A binder for this site has to cover greasy and aromatic side chains, spread over helix, strand and loop, while accommodating the charged groups that lie among them. Burying the former is favorable; burying the latter without a partner is costly. The target is a bacterial protein containing a calcium/calmodulin-dependent protein kinase II association domain, and the binder is a nanobody.

Target sequence: MIPLPASEKEVLPVSSKSNTGDVDKEQDILELLRRQLQSVWDSDIATYRKTVAPDCSFFEWYIYPFRIDGLDFHMRELGVHREVLGGSPDPLEEPERVFEHEILQPRVQVYDKTAIVTYTFMVRAVLPDKVIHKSHNETRVFHNFGSDEEPDWKLVHCHKSPMATKDSLEVLRS

Starting nanobody: EVQLVESGGGLVQAGGSLRLSCVASGISLDNFPRAWYRQPPGNERDWVATINESFTIYADSVKGRFTVSRDNAKNTLYLQMNSLEPEDTATYYCWDFFLDIWGQGTLVTVSS

Modelled complex:
Amino acid sequence: MIPLPASEKEVLPVSSKSNTGDVDKEQDILELLRRQLQSVWDSDIATYRKTVAPDCSFFEWYIYPFRIDGLDFHMRELGVHREVLGGSPDPLEEPERVFEHEILQPRVQVYDKTAIVTYTFMVRAVLPDKVIHKSHNETRVFHNFGSDEEPDWKLVHCHKSPMATKDSLEVLRS
Amino acid sequence: EVQLVESGGGLVQAGGSLRLSCVASGISLDNFPRAWYRQPPGNERDWVATINESFTIYADSVKGRFTVSRDNAKNTLYLQMNSLEPEDTATYYCWDFFLDIWGQGTLVTVSS
Repeated sequence: MIPLPASEKEVLPVSSKSNTGDVDKEQDILELLRRQLQSVWDSDIATYRKTVAPDCSFFEWYIYPFRIDGLDFHMRELGVHREVLGGSPDPLEEPERVFEHEILQPRVQVYDKTAIVTYTFMVRAVLPDKVIHKSHNETRVFHNFGSDEEPDWKLVHCHKSPMATKDSLEVLRS
Repeated sequence: EVQLVESGGGLVQAGGSLRLSCVASGISLDNFPRAWYRQPPGNERDWVATINESFTIYADSVKGRFTVSRDNAKNTLYLQMNSLEPEDTATYYCWDFFLDIWGQGTLVTVSS
């Protein structure tokens, strides 16, 4: 019973260190997500292009009902530089209207060189007398085209889905 | 209260033209997409076209024949339909992305 100290060397501490590595990757991916979303809001094309793979695929139901294939098609034909989805109104032109966005309940799942990020995305229109908001769910898949030491995470897939309406839920219950 | 009201539907002969209107009453958020859909008799609602400030995109079946435009001063979305075919017979609906609301629809009947 004295050997407790030997087995209690807690060689187990090694496993706790591996967990720290995963947390760091998750934080890096969340920061990338925030930077990518902000680049759309700011119409920062250069940042957006650096964060998206050329062969990225998209489902964006409110723009196009089918799969969108490729970053070039997404940007040229669908106007991904479109400020209307992300930008705040010009204060001189529309001083009483503000648009904001939030990432709600983000989750990052890292599998080797792949990361799956899921969250609810909320857009708010802040008006003088009310706040109007709209939410939908997003899944983004990132791939590391670099190494662990010099990562190069880029978006390879984005799926946006509408949230069920009250009418849809009532039909399902009947 | 916000409503979308479609108008301009009617009976037209094949090869003819119609212009549909969708008027938004109340708050209109021009910064977000708006779309036209149609529901042929006995079928599901089909996407026709989407517009926002940056782009307009059309279903392949209507490309070159239909044109979407917007008059923000009147809170009105238009659908110009040319070279109409019997297959274009449907109830046409306007949809607003941000508010997630539909109009009541306007019927278009294209006779041969």

Numbering runs sequentially along each chain, without an antibody scheme. All structures and outcomes here are computed predictions, untested by experiment. Every change is made in the nanobody, and each mutant is compared with the working design, the best one so far.

If asparagine 52 to tyrosine and isoleucine 57 to phenylalanine are made together in CDR2, predicted binding is poorer. Position 52 trades the target's Val84 for Ile63, while position 57 leaves Tyr64 for Ile63, Glu77 and Leu78. The nanobody shifts, perhaps because two new rings crowd the same patch.

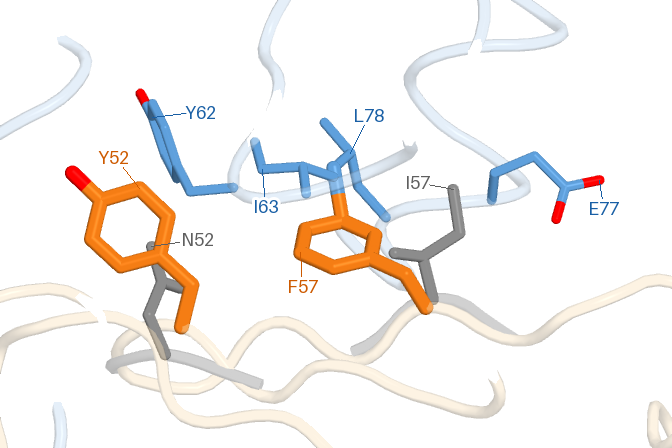
Asparagine 52 to tyrosine and isoleucine 57 to phenylalanine near target Ile63, Glu77 and Leu78, with the old binder laid onto the new pose (old side chains gray, new orange, target blue). The close-ups each come from a single predicted structure, whose polar contacts are dashed; the text follows the consensus of the predictions, so the two can differ.

The mutant with serine 54 to asparagine in CDR2 and aspartate 100 to glutamate in CDR3 is expected to bind far more weakly. Ser54 rests against the target's Arg82, and Asp100 forms a salt bridge with Lys134. Both replacements are longer, but no reliable pose emerges to show which causes trouble.

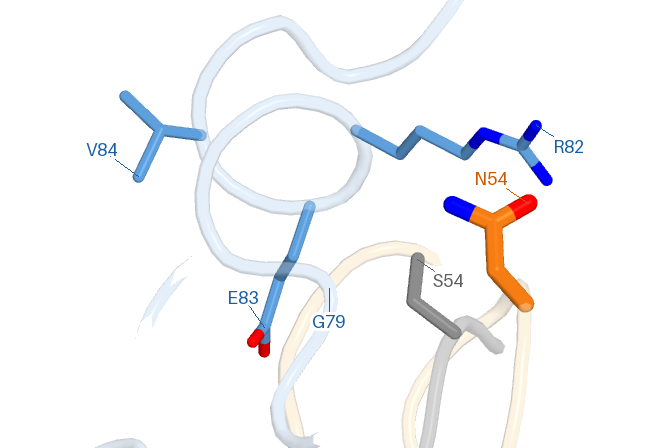
Serine 54 to asparagine, with target Arg82, Glu83 and Val84.

Serine 54 to tyrosine with isoleucine 57 to methionine makes for a much worse predicted binder. The original residues touch the target's Arg82 and Tyr64 respectively, and the mutant cannot be placed with confidence. A second failure with a larger residue at 54 suggests limited room, though neither mutant isolates that position.

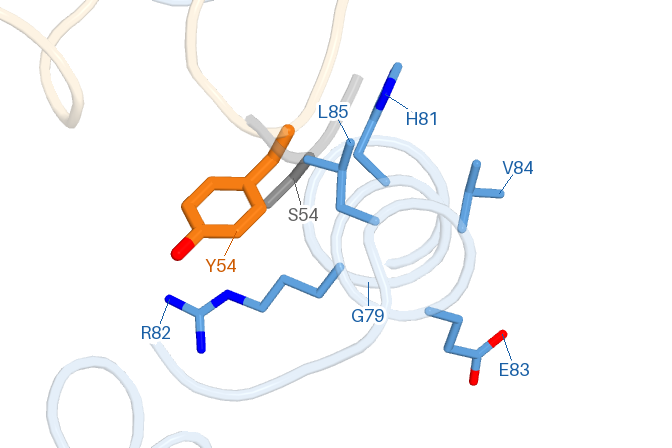
Serine 54 to tyrosine, with target His81, Arg82, Glu83 and Val84.

With glutamate 53 to glycine in CDR2, predicted binding appears enhanced, and this becomes the working design. Neither residue holds a steady contact. Elsewhere, the binder's Asp30 gains a salt bridge to target Arg97 and its Pro33 meets Ile63, while its Asn52 leaves Val84. Glycine may let the loop settle differently, or removing a negative charge may suit a target helix bearing Glu77 and Glu83.

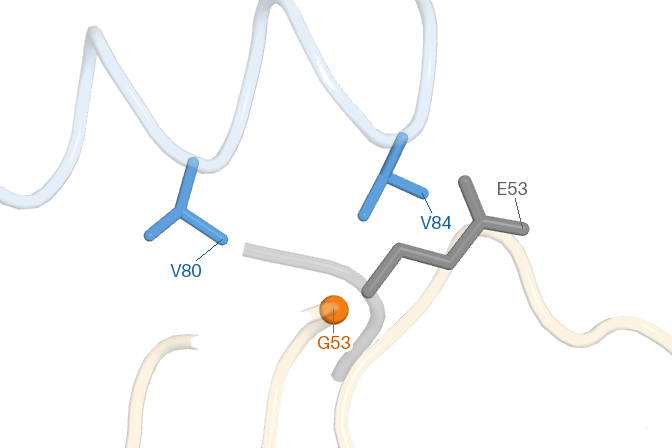
Glutamate 53 to glycine, with target Val80 and Val84.

If phenylalanine 97 to tyrosine is introduced in CDR3, the computed verdict is essentially no change. Either ring lies against the target's Trp61, Tyr62 and Lys134, with a backbone hydrogen bond to Lys134. Tyrosine adds a hydrogen bond to His136, which may only repay the cost of taking its hydroxyl out of water. The working design keeps Phe97.

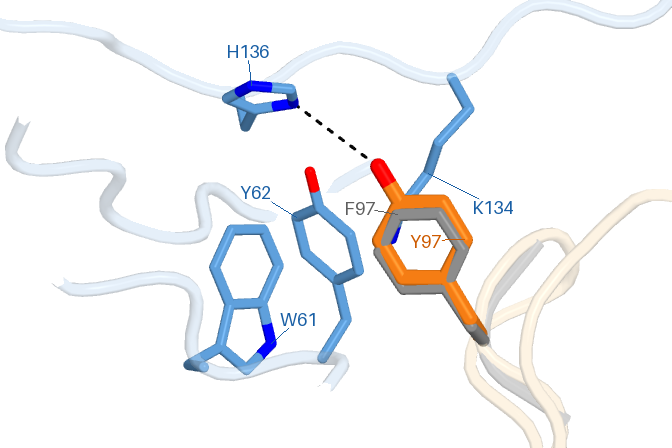
Phenylalanine 97 to tyrosine, with target Trp61, Tyr62, Lys134 and His136.

The mutant carrying serine 28 to alanine in CDR1 and threonine 50 to tyrosine in CDR2 performs far worse in the prediction, with no dependable pose. Ser28 bonds to target Arg97 through its backbone, which alanine could also do. Thr50 fits against target Ile63 and hydrogen bonds to its backbone, so the bulky tyrosine is the likelier culprit.

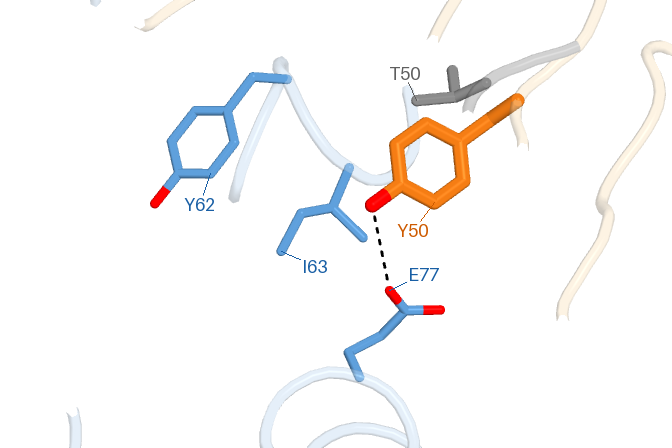
Threonine 50 to tyrosine, with target Tyr62, Ile63 and Glu77.

If asparagine 52 to tyrosine is paired with leucine 99 to tyrosine in CDR3, predicted binding is better, and both changes are carried forward. Asn52 touches only the target's Ile63; Tyr52 also spans Glu77, Val80 and Val84 and hydrogen bonds to His81. A ring with a polar tip suits such a mixed surface. Tyr99 reaches target Ile132, where leucine had no stable partner, so the credit cannot be divided. Unlike in the first mutant, Tyr52 now has Gly53 and Ile57 as neighbors, which may matter.

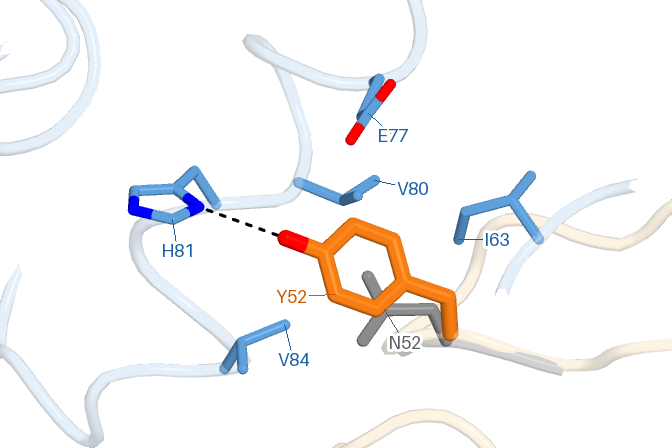
Asparagine 52 to tyrosine, with target Ile63, Glu77, Val80, His81 and Val84.

The mutant with proline 33 to methionine in CDR1 and threonine 50 to phenylalanine will presumably bind far more weakly than the working design. Pro33 and Thr50 sit against the target's adjacent Tyr62 and Ile63. Both replacements are larger, and phenylalanine cannot supply threonine's side-chain hydrogen bond. Crowding is plausible, but the pose is too uncertain to confirm it.

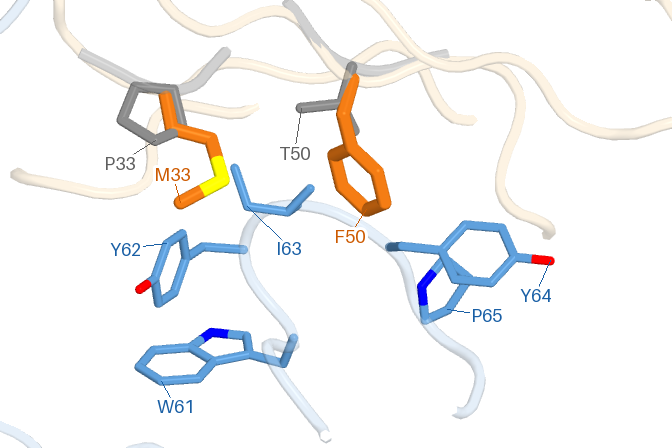
Proline 33 to methionine and threonine 50 to phenylalanine, laid onto the earlier design's pose, with target Tyr62, Ile63 and Tyr64.

Phenylalanine 97 to tyrosine with phenylalanine 98 to leucine makes for a roughly unchanged predicted binder, and neither change is kept. Tyr97 preserves the old contacts. Phe98 covers the target's Val123, Ala125, Ile132 and Lys134, whereas leucine reaches only Ile132. The contacts do not explain why this loss costs so little.

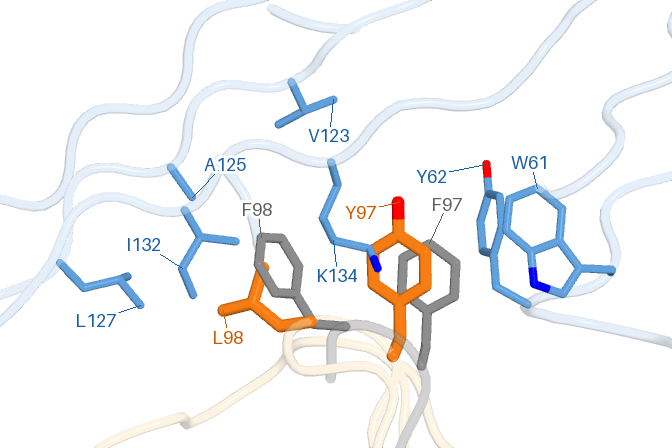
Phenylalanine 97 to tyrosine and phenylalanine 98 to leucine, with target Trp61, Tyr62, Val123, Ala125, Ile132 and Lys134.

With asparagine 31 to aspartate in CDR1 and phenylalanine 97 to leucine, predicted binding appears greatly diminished. Asp31 gains a salt bridge to target Arg97 but loses asparagine's hydrogen bond to the Glu83 backbone; a carboxylate has no hydrogen to donate. Leu97 retains the target's Trp61 and Tyr62 but loses both the packing and the backbone bond at Lys134. Either loss could be responsible.

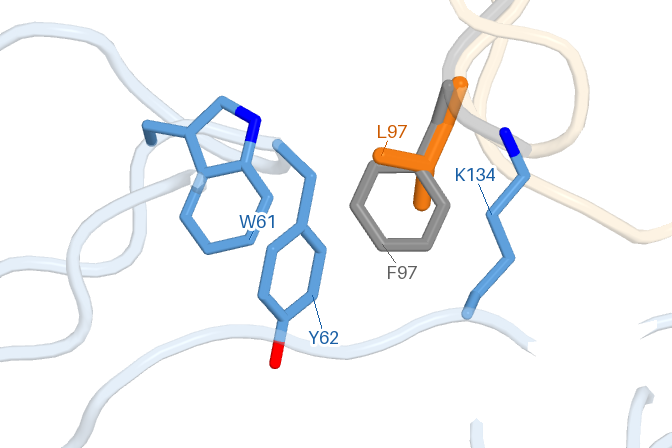
Phenylalanine 97 to leucine, with target Trp61, Tyr62 and Lys134.

If serine 54 to glutamine and isoleucine 57 to glycine are introduced, the computed verdict is severe impairment. In the working design, Ser54 hydrogen bonds to target Glu83 through both backbone and side chain, while glutamine merely leans on it. Gly57 gives up isoleucine's packing against the target's Ile63, Tyr64 and Phe73. The nanobody moves, probably because CDR2 has lost both a polar and a hydrophobic hold.

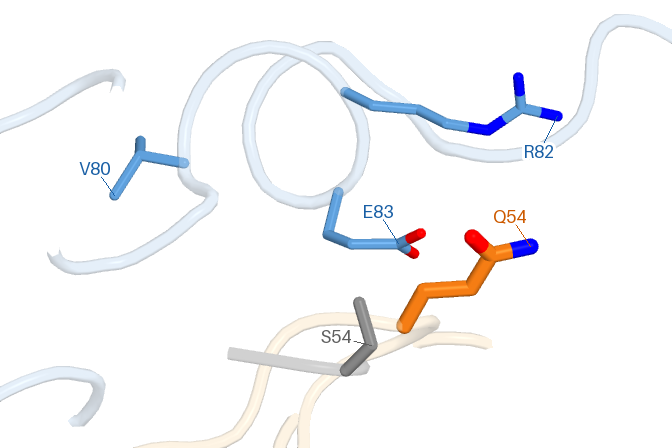
Serine 54 to glutamine, with target Val80, Arg82 and Glu83.

The mutant carrying serine 54 to valine and isoleucine 57 to phenylalanine is predicted to perform worse than the working design. Valine has no hydroxyl and loses hold of target Glu83, while Phe57 keeps Ile63 and Phe73 but misses Tyr64. The binder's Asn31 and Tyr52 lose their hydrogen bonds too, suggesting that the disturbance spreads.

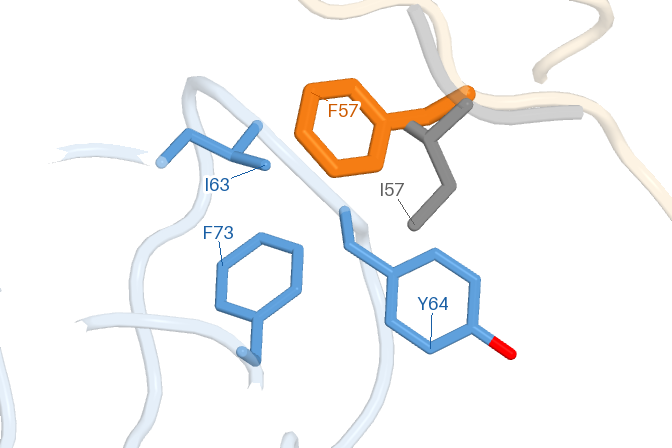
Isoleucine 57 to phenylalanine, with target Ile63, Tyr64 and Phe73.

If proline 33 to alanine is made together with phenylalanine 97 to tyrosine, binding is likely to be better, and both enter the working design. Ala33 touches target Tyr62 as proline did, and Tyr97 keeps the same hold on Trp61, Tyr62 and Lys134. No new contact accounts for the gain. Since Tyr97 alone was neutral in an earlier design, alanine may be easing the backbone, although it is not tested separately.

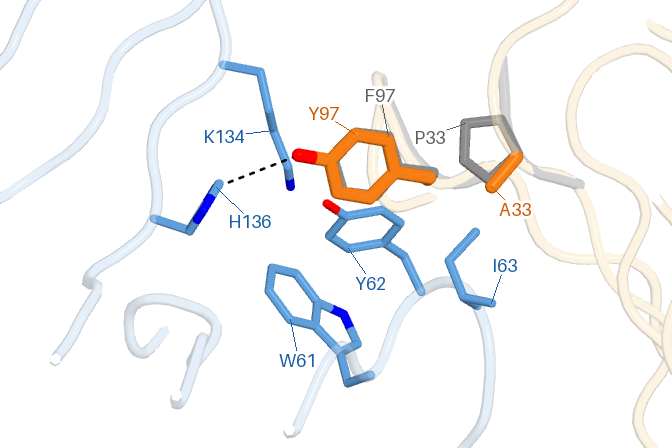
Proline 33 to alanine and phenylalanine 97 to tyrosine, with target Trp61, Tyr62, Ile63 and Lys134.

The mutant with isoleucine 57 to phenylalanine alone is expected to bind far more weakly. The ring keeps target Phe73 but exchanges Tyr64 for Ile63, and the binder's nearby Phe55 loses Phe73 and Glu77. All the Phe57 mutants lose Tyr64, which suggests that isoleucine's branched shape fits where a flat ring does not.

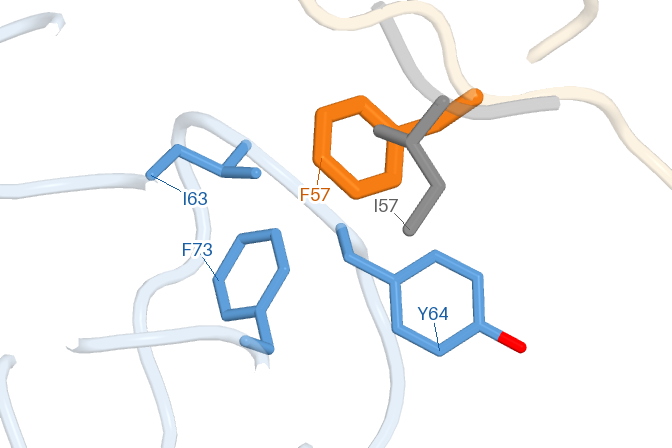
Isoleucine 57 to phenylalanine, with target Ile63, Tyr64 and Phe73.

Phenylalanine 32 to glycine in CDR1 makes for a much worse predicted binder. The ring packs against the target's Val84 and Phe99, and glycine leaves nothing in its place. The pose shifts and the binder's Asn31 and Ala33 lose their contacts, so Phe32 probably anchors this loop.

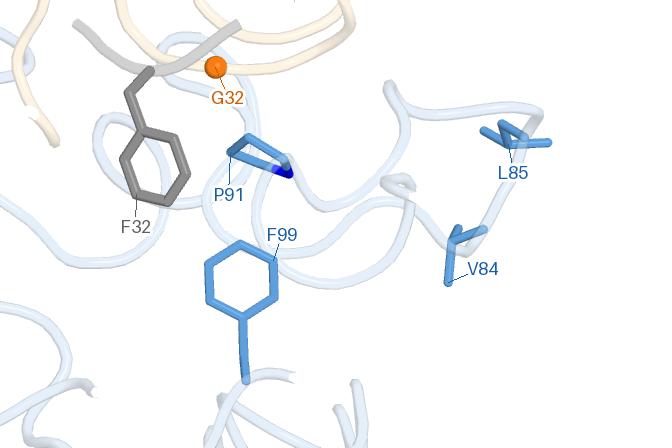
Phenylalanine 32 to glycine, with target Val84, Leu85 and Phe99.

The best design overall carries Ala33, Tyr52, Gly53, Tyr97 and Tyr99. It is predicted to bind far better than the starting nanobody, with a confidently modelled interface.

Final nanobody: EVQLVESGGGLVQAGGSLRLSCVASGISLDNFARAWYRQPPGNERDWVATIYGSFTIYADSVKGRFTVSRDNAKNTLYLQMNSLEPEDTATYYCWDYFYDIWGQGTLVTVSS

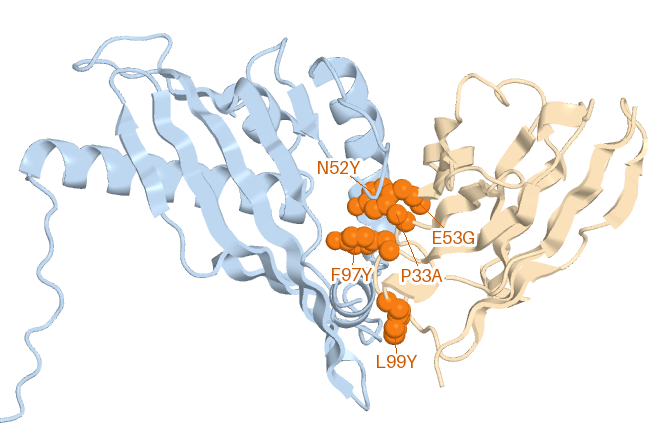
The final complex, with the target pale blue, the binder pale orange and the changed side chains as orange spheres.

The predictions favor aromatic side chains on the target's hydrophobic patches: binder Phe32 on Val84 and Phe99, Tyr52 and Phe55 along the helix around Glu77 and Val80, and phenylalanine or tyrosine at 97 against Trp61, Tyr62 and Lys134. The binder's Trp47 and Trp95 cover the target loop from Tyr62 to Pro65, though neither is varied. Its Phe98 and Tyr99 meet target Ile132, with leucine apparently tolerated at 98.

Between these rings, the predictions favor compact residues in the binder: Ala33, Gly53, branched Ile57 by the target's Tyr64 and Phe73, and hydrogen bonders, with Thr50 at Ile63 and Asn31 and Ser54 at Glu83. They disfavor stripping the ring from position 32 or adding one at 57 and, on the evidence of paired changes only, enlarging 50 or 54. An extra hydrogen bond or salt bridge does not by itself ensure better predicted binding.